Target: 3-isopropylmalate dehydratase small subunit, from Bacteria candidate phyla.

Target sequence: MVIRGKAWKFGDFISTDLIAAGRYAHLRDNLPEFVKHVLEDADKDFAAAALKGDQTYIVVGGRNFGQGSSREHAARLIKLAGVPVVLAKSFARIFYRNCFNIGMPALTVDTDQIAHGDEVEIDLKHGVVRNRTRQKELATGRIPPVMLTILEEGGVVDYIKKHGDLIFDEARTR

Starting minibinder sequence: MTTRERIKALYKLVDKEFKEFKKEMKKQGKPTEQELNIKDLFEDVLDTLATLMEQEKEKEEAKQ

Predicted structure:
């Protein structure tokens, strides 16, 4: 409902290569190992801090976050690191969609008003980011109720599986 | 409800909210980037649900 965390600030143009470096492509089928290197080329300290697990971090970027290849692993790695929300001034279209489809909100907001280390609260229902450190409220725009419900369930596929799991049983190996 | 009926119900609900969302976008003039992203998500969700309904119809027909 309300998500809280400490901002980890990145710059503009954080590409999928910066999120999930190509030198680690051999780990694409081993995400627990790959996540140890998430965002490594953007900030070498992020993955270790996030995976320590004692602090929830919010990834905060600038313009065109997630540009480059359409690899779903970039969004999945950020979520696997324990990041519940990504904030940016804008997102690459396919990265934005990938975040939605794994149940990790990506919200467009004026991230110039958020500094590294700021305590932030995200109210998805009302489309508001509250910077508690700077005592500012930033509008992100409302997410329509049905879309918010789908997002909270982890995307359309997971929503249908959870509420009608008979839909996909034959299509899924397990 | 059948699986196809559940998907159809969700389709109708998503479509109803999409129509209201587009109406609100037009009231505000130039849409924000967040609004354009949400519009694209609505279109993607509706396309996915339509595909899933067709797949369920095929499964039902194959069971005849």
């Amino acid at each position: 409902m309300v998500i809280r965390g400490k901002a980890w600030k990145f710059g503009d143009f954080i590409s999928t290569d910066l999120i999930a470096a190509g030198r680690y492509a051999h780990l694409r089928d081993n995400l627990p190992e790959f996540v140890k290197h998430v965002l490594e080329d953007a900030d070498k300290d992020f993955a270790a801090a996030a995976l320590k697990g004692d602090q929830t971090y919010i990834v905060v970027g600038g313009r065109n976050f997630g540009q480059g290849s359409s690899r779903e692993h970039a969004a999945r790695l950020i979520k696997l690191a324990g990041v519940p929300v990504v904030l940016a001034k804008s997102f690459a279209r396919i990265f934005y969609r990938n975040c939605f489809n794994i149940g990790m909100p990506a919200l467009t907001v004026d991230t110039d008003q958020i500094a590294h280390g700021d305590e932030v609260e995200i109210d998805l229902k009302h489309g508001v980011v509250r910077n508690r450190t700077r005592q500012k409220e930033l509008a992100t725009g409302r997410i329509p109720p049905v879309m918010l419900t789908i997002l909270e369930e982890g995307g359309v596929v997971d929503y249908i599986k959870k509420h009608g799991d008979l839909i996909f049983d034959e299509a899924r190996t397990r | 409800m059948t699986t196809r009926e559940r998907i159809k119900a969700l389709y109708k609900l998503v479509d109803k909210e999409f129509k209201e969302f587009k109406k609100e976008m037009k009231k505000q003039g130039k849409p924000t980037e967040q609004e354009l992203n949400i519009k694209d998500l609505f279109e993607d969700v509706l396309d996915t649900l339509a595909t899933l309904m067709e797949q369920e119809k095929e499964k039902e027909e194959a069971k005849q």

All structures and outcomes here were computed, and none was confirmed by experiment.

The first variant carried L41T, in the binder's second helix, where leucine had rested against target Y96, R97, F100 and M147. What L41T did, basically, was boost predicted binding, and the variant became the running best. Threonine kept only F100 and M147, and binder D44 lost its salt bridge to target R97. Meanwhile binder L10, I38 and F42 picked up target H163, M147 and V146, respectively. The smaller side chain may have let both helices settle more comfortably against the target.

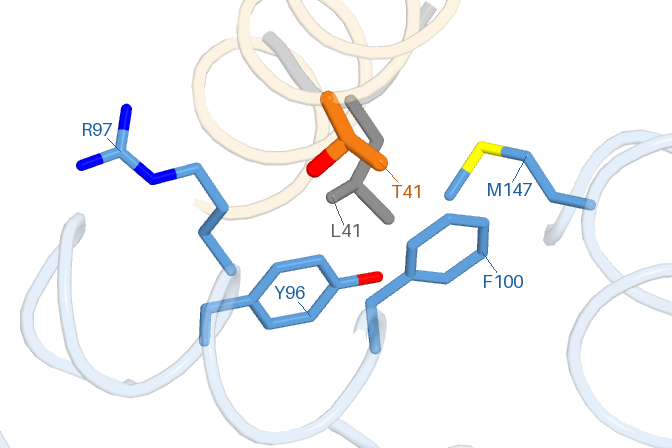
L41T with target Y96, R97, F100 and M147, showing the old side chain in gray, the new one in orange and the target residues in blue. Throughout, dashed lines are the polar contacts of just the one model drawn; the discussion ignores those that don't recur across predictions.

Q34F/V45T changed two positions in the second helix. Binder Q34 had hydrogen-bonded to the side chain and backbone of target T108, while binder V45 had only grazed target F100, I150 and V156. The variant gave a predicted affinity gain, and both mutations were carried forward. F34 lay against target loop residues G141 and R142, and T45 made the same faint contacts as valine. Binder I7 also reached target I160, among other shifts. The ring's new footing on the loop was a plausible cause, but this variant alone could not separate the two mutations.

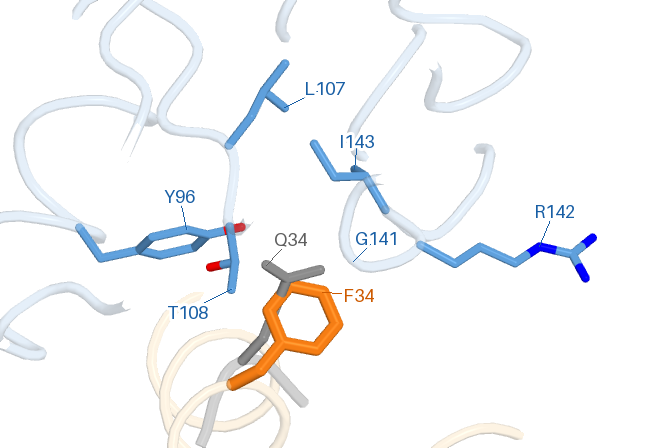
Q34F with target Y96, L107, T108, G141, R142 and I143.

E33H replaced a second-helix glutamate that had brushed target N64, S90 and F91. With this mutation, the binder was predicted to bind about as well as the running best, so E33 stayed. Histidine sat against target S90 and hydrogen-bonded to the F91 backbone, while binder L36 lost target R93. A hydrogen bond at the rim of an interface competes with water, which may be why this one added little.

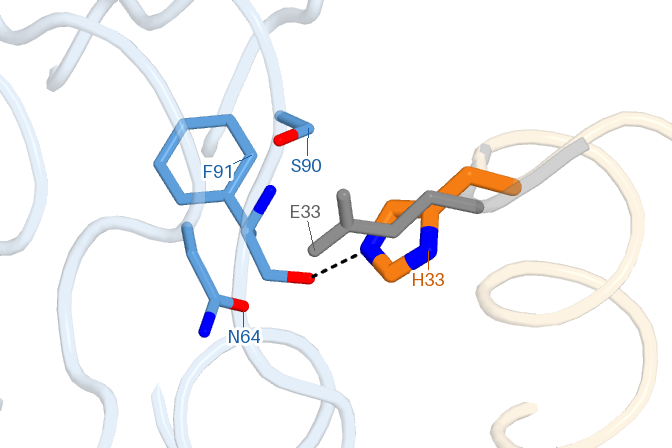
E33H with target N64, S90 and F91.

I38M altered a second-helix residue nestled against target Y96, P144 and M147. In the prediction, I38M seemed to help binding, and it joined the running best. Methionine kept those partners and added target I143. Binder E17 and F21 gained contact with target P144, and E17 formed a hydrogen bond to the target M147 backbone, although binder V14, L36 and F42 lost contacts. The longer, unbranched side chain probably fitted this hydrophobic patch better than isoleucine.

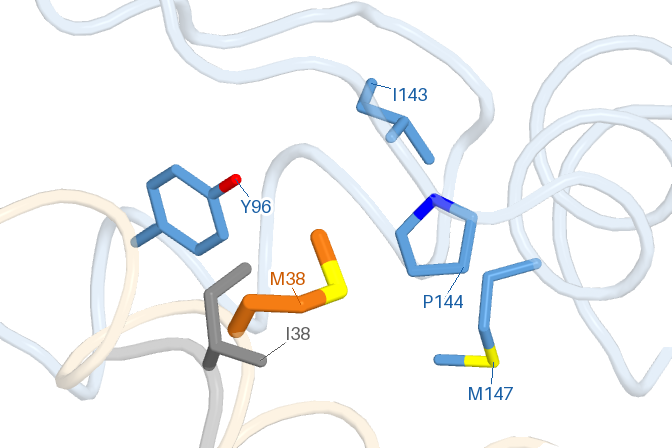
I38M with target Y96, I143, P144 and M147.

D44S shortened a second-helix aspartate that had leaned on target R97 and hydrogen-bonded to target N101. It left predicted affinity essentially as it was, and was not kept. Serine hardly reached either residue, which suggested that these polar contacts had contributed little overall.

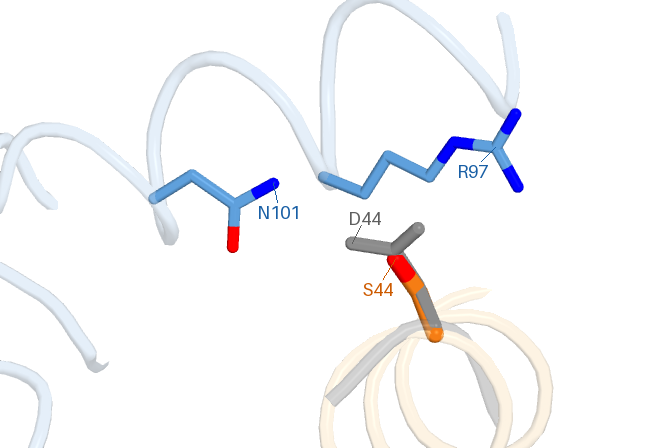
D44S with target R97 and N101.

R6Y fell in the binder's first helix, where arginine had lain along target G164 and D165 and hydrogen-bonded to the D165 backbone. What R6Y did was leave modelled binding about where it had been, so the running best kept R6. Tyrosine hydrogen-bonded to target Y159 and touched Y159, I160, H163 and G164. One set of contacts had apparently been traded for another of similar worth.

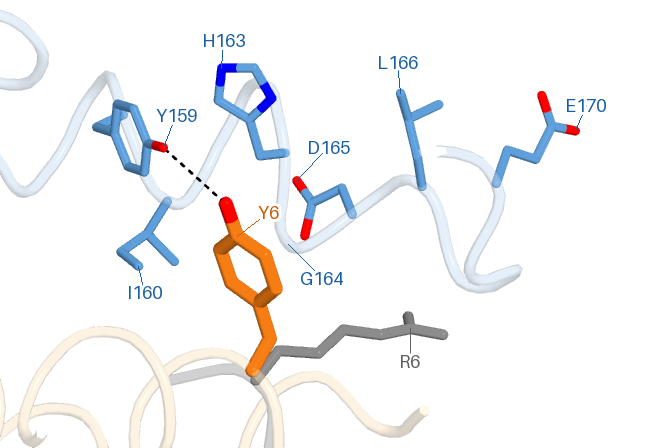
R6Y with target Y159, I160, H163, G164 and D165.

L10W enlarged a first-helix leucine that had been tucked against target I150, Y159 and I160. The variant showed a predicted affinity loss against the running best and was dropped. Tryptophan kept target Y159 and reached V146, but gave up I150 and I160. Its broad, rigid ring was probably unable to occupy the space that leucine had filled.

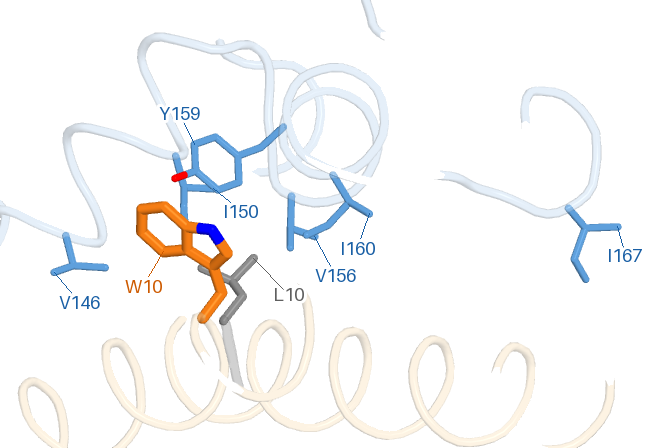
L10W with target V146, I150, Y159 and I160.

T41L restored the starting leucine in the second helix, where threonine had been touching target F100 and M147. The reversion made the binder a worse predicted partner for the target, and T41 stayed. Leucine regained target Y96 and R97, but binder M38 lost Y96, and binder E17 lost both target P144 and its hydrogen bond to the M147 backbone. As in the first variant, the larger residue seemed to make its own contacts at the expense of others.

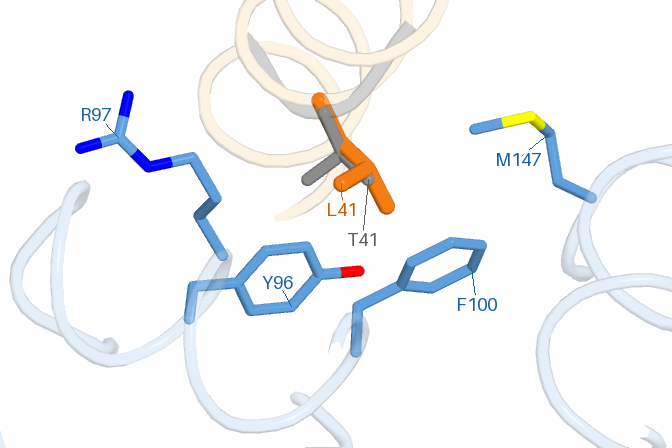
T41L with target Y96, R97, F100 and M147.

F42Q removed a second-helix ring that had covered target P144 and M147. By the computation, F42Q seemed binding-neutral, and the running best did not change. Glutamine held only M147, and binder T41 lost its contact with that target residue. The ring appeared dispensable, perhaps because binder M38 already covered the same patch.

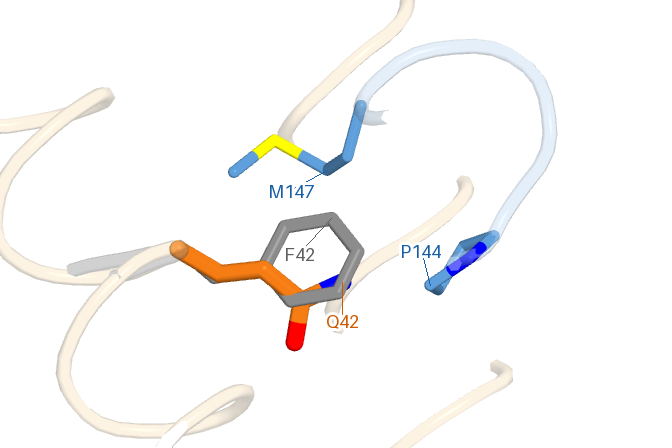
F42Q with target P144 and M147.

T45M lengthened a second-helix threonine that by then sat against target M147 and V156. The mutation weakened predicted affinity for the target and was set aside. Methionine kept both partners and added target F100 and I150, while binder T48 came away from target V156. The extra bulk may have propped the helix off the surface, so a longer set of contacts did not mean a better fit.

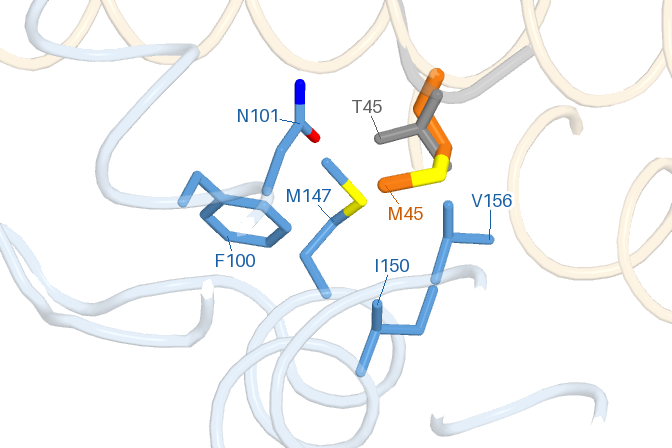
T45M with target F100, N101, M147, I150 and V156.

I7A/T45V changed one residue in each helix. Binder I7 had rested on target I160, and binder T45 on target M147 and V156. What the pair did, basically, was leave predicted binding as it was, and neither was carried forward. A7 scarcely reached I160, while V45 kept threonine's partners and added target F100. Valine and threonine are close in shape, so size may have mattered more than polarity at position 45, though the two mutations could also have offset each other.

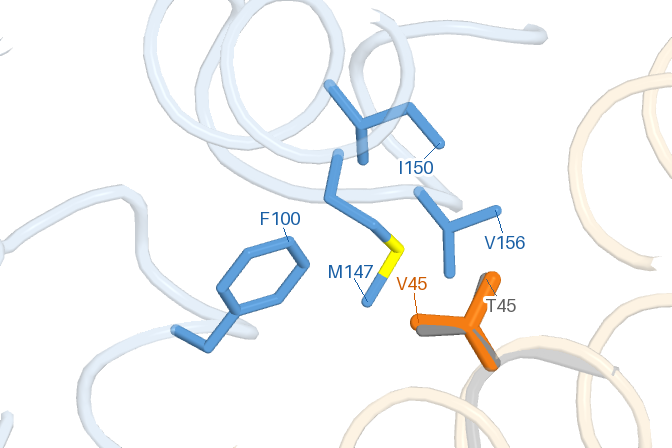
T45V with target F100, M147, I150 and V156.

T48V swapped a hydroxyl for a methyl group farther along the second helix, where threonine had touched target V156. The variant came out near parity in predicted affinity, and the running best kept T48. Valine touched the same target residue, suggesting that the hydroxyl had no special role.

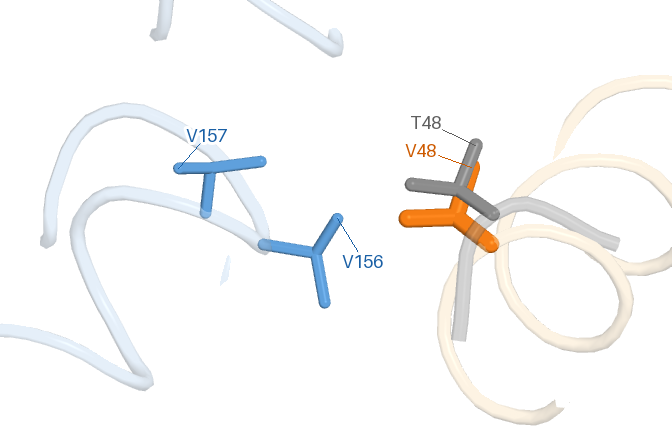
T48V with target V156 and V157.

F34Q put the starting glutamine back in the second helix, in place of a ring that had lain across target G141, R142 and I143. With F34Q, the binder was predicted to bind the target worse, so F34 stayed. Glutamine hydrogen-bonded to target T108 and the G141 backbone, and binder D40 lost target R93. This reversion isolated position 34 and supported a contribution from phenylalanine in the earlier double mutation. A flat nonpolar face on the loop was likely worth more than hydrogen bonds that water could also supply.

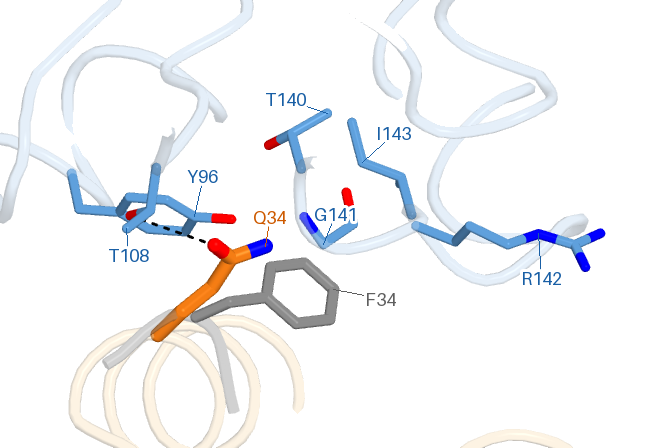
F34Q with target T108, G141, R142 and I143.

N37S trimmed a second-helix asparagine that had been in contact with target Y96. It seemed neutral for modelled binding and was not adopted. Serine still reached Y96, so the contact apparently did not depend on the amide group.

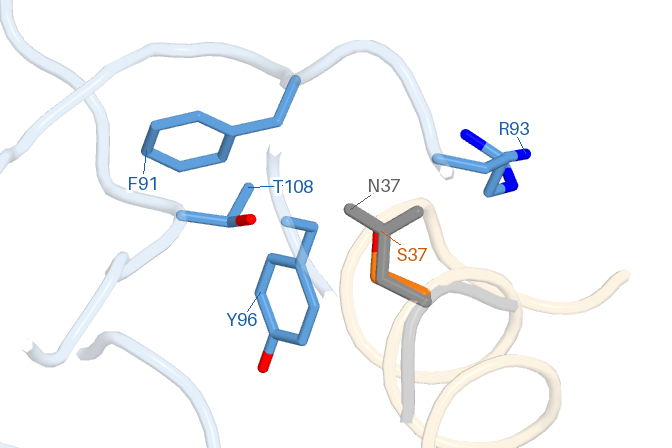
N37S with target F91, R93, Y96 and T108.

E17L replaced a first-helix glutamate that had sat against target P144, P145 and V146 and hydrogen-bonded to the backbone of V146 and M147. The mutation sharply weakened predicted affinity and was rejected. Leucine touched only V146, and binder T45 lost target M147. These target residues lie at the start of a helix, where backbone NH groups lack partners within the helix and a negative charge is favorable. Glutamate had probably capped that end, which leucine could not do.

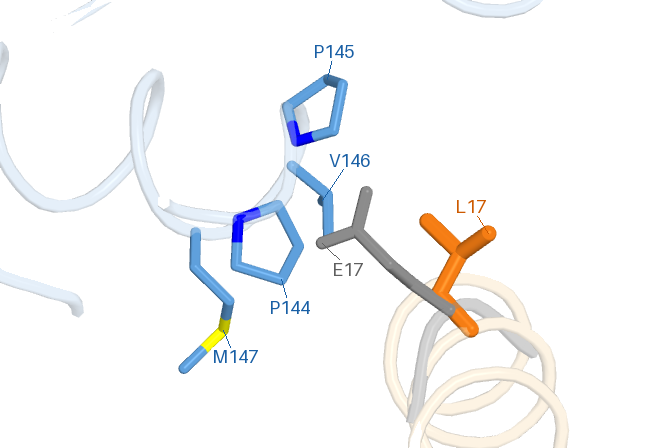
E17L with target P144, P145, V146 and M147.

L10K put a charged side chain at the first-helix position where leucine had met target I150, Y159 and I160. What L10K did was greatly reduce predicted binding, and L10 stayed. Lysine kept target Y159 and I160 but lost I150. Binder E17 also lost target P144 and its hydrogen bond to the M147 backbone, and binder T45 lost M147. A charge in this hydrophobic patch was probably costly in itself, and it seemed to unsettle the helix cap as well.

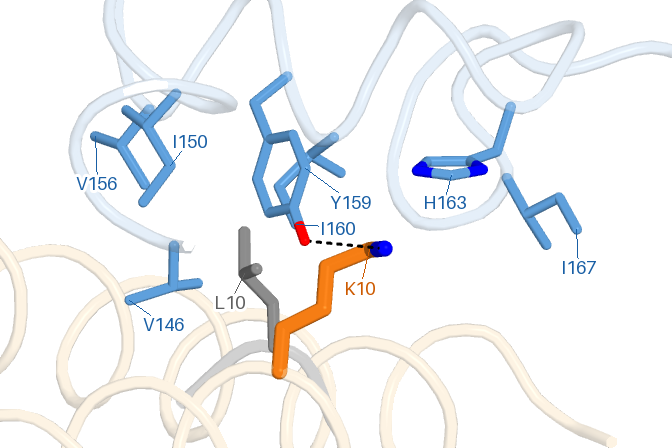
L10K with target V146, I150, Y159 and I160.

The best design overall carried Q34F/I38M/L41T/V45T. It was predicted to bind far better than the starting design, and its interface was modelled with confidence.

Final sequence: MTTRERIKALYKLVDKEFKEFKKEMKKQGKPTEFELNMKDTFEDTLDTLATLMEQEKEKEEAKQ

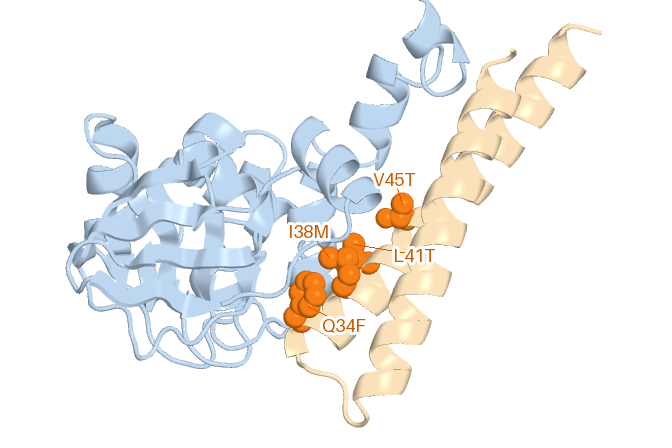
The whole final complex, with the target in pale blue, the binder in pale orange and the side chains that differ from the start as orange spheres.

Taken together, the predictions favored a binder that covered the target from G141 to M147 and reached the hydrophobic patch at I150, Y159 and I160. In the binder's first helix, they favored glutamate at 17, hydrogen-bonded to the target backbone, and a medium-sized aliphatic residue such as leucine at 10. In the second helix, they favored an aromatic ring at 34, a flexible methionine at 38 and small side chains at 41 and 45. Threonine suited both of those positions, and valine appeared acceptable at 45. Binder positions 6, 33, 37, 42, 44 and 48 each tolerated the one substitution tried.

The largest predicted losses came from replacing binder E17 with a hydrophobic residue and from placing a charge at 10. The predictions also argued against extra bulk at 10, 41 or 45, and against trading the ring at 34 for a polar amide, even when the new side chain made contacts or hydrogen bonds of its own.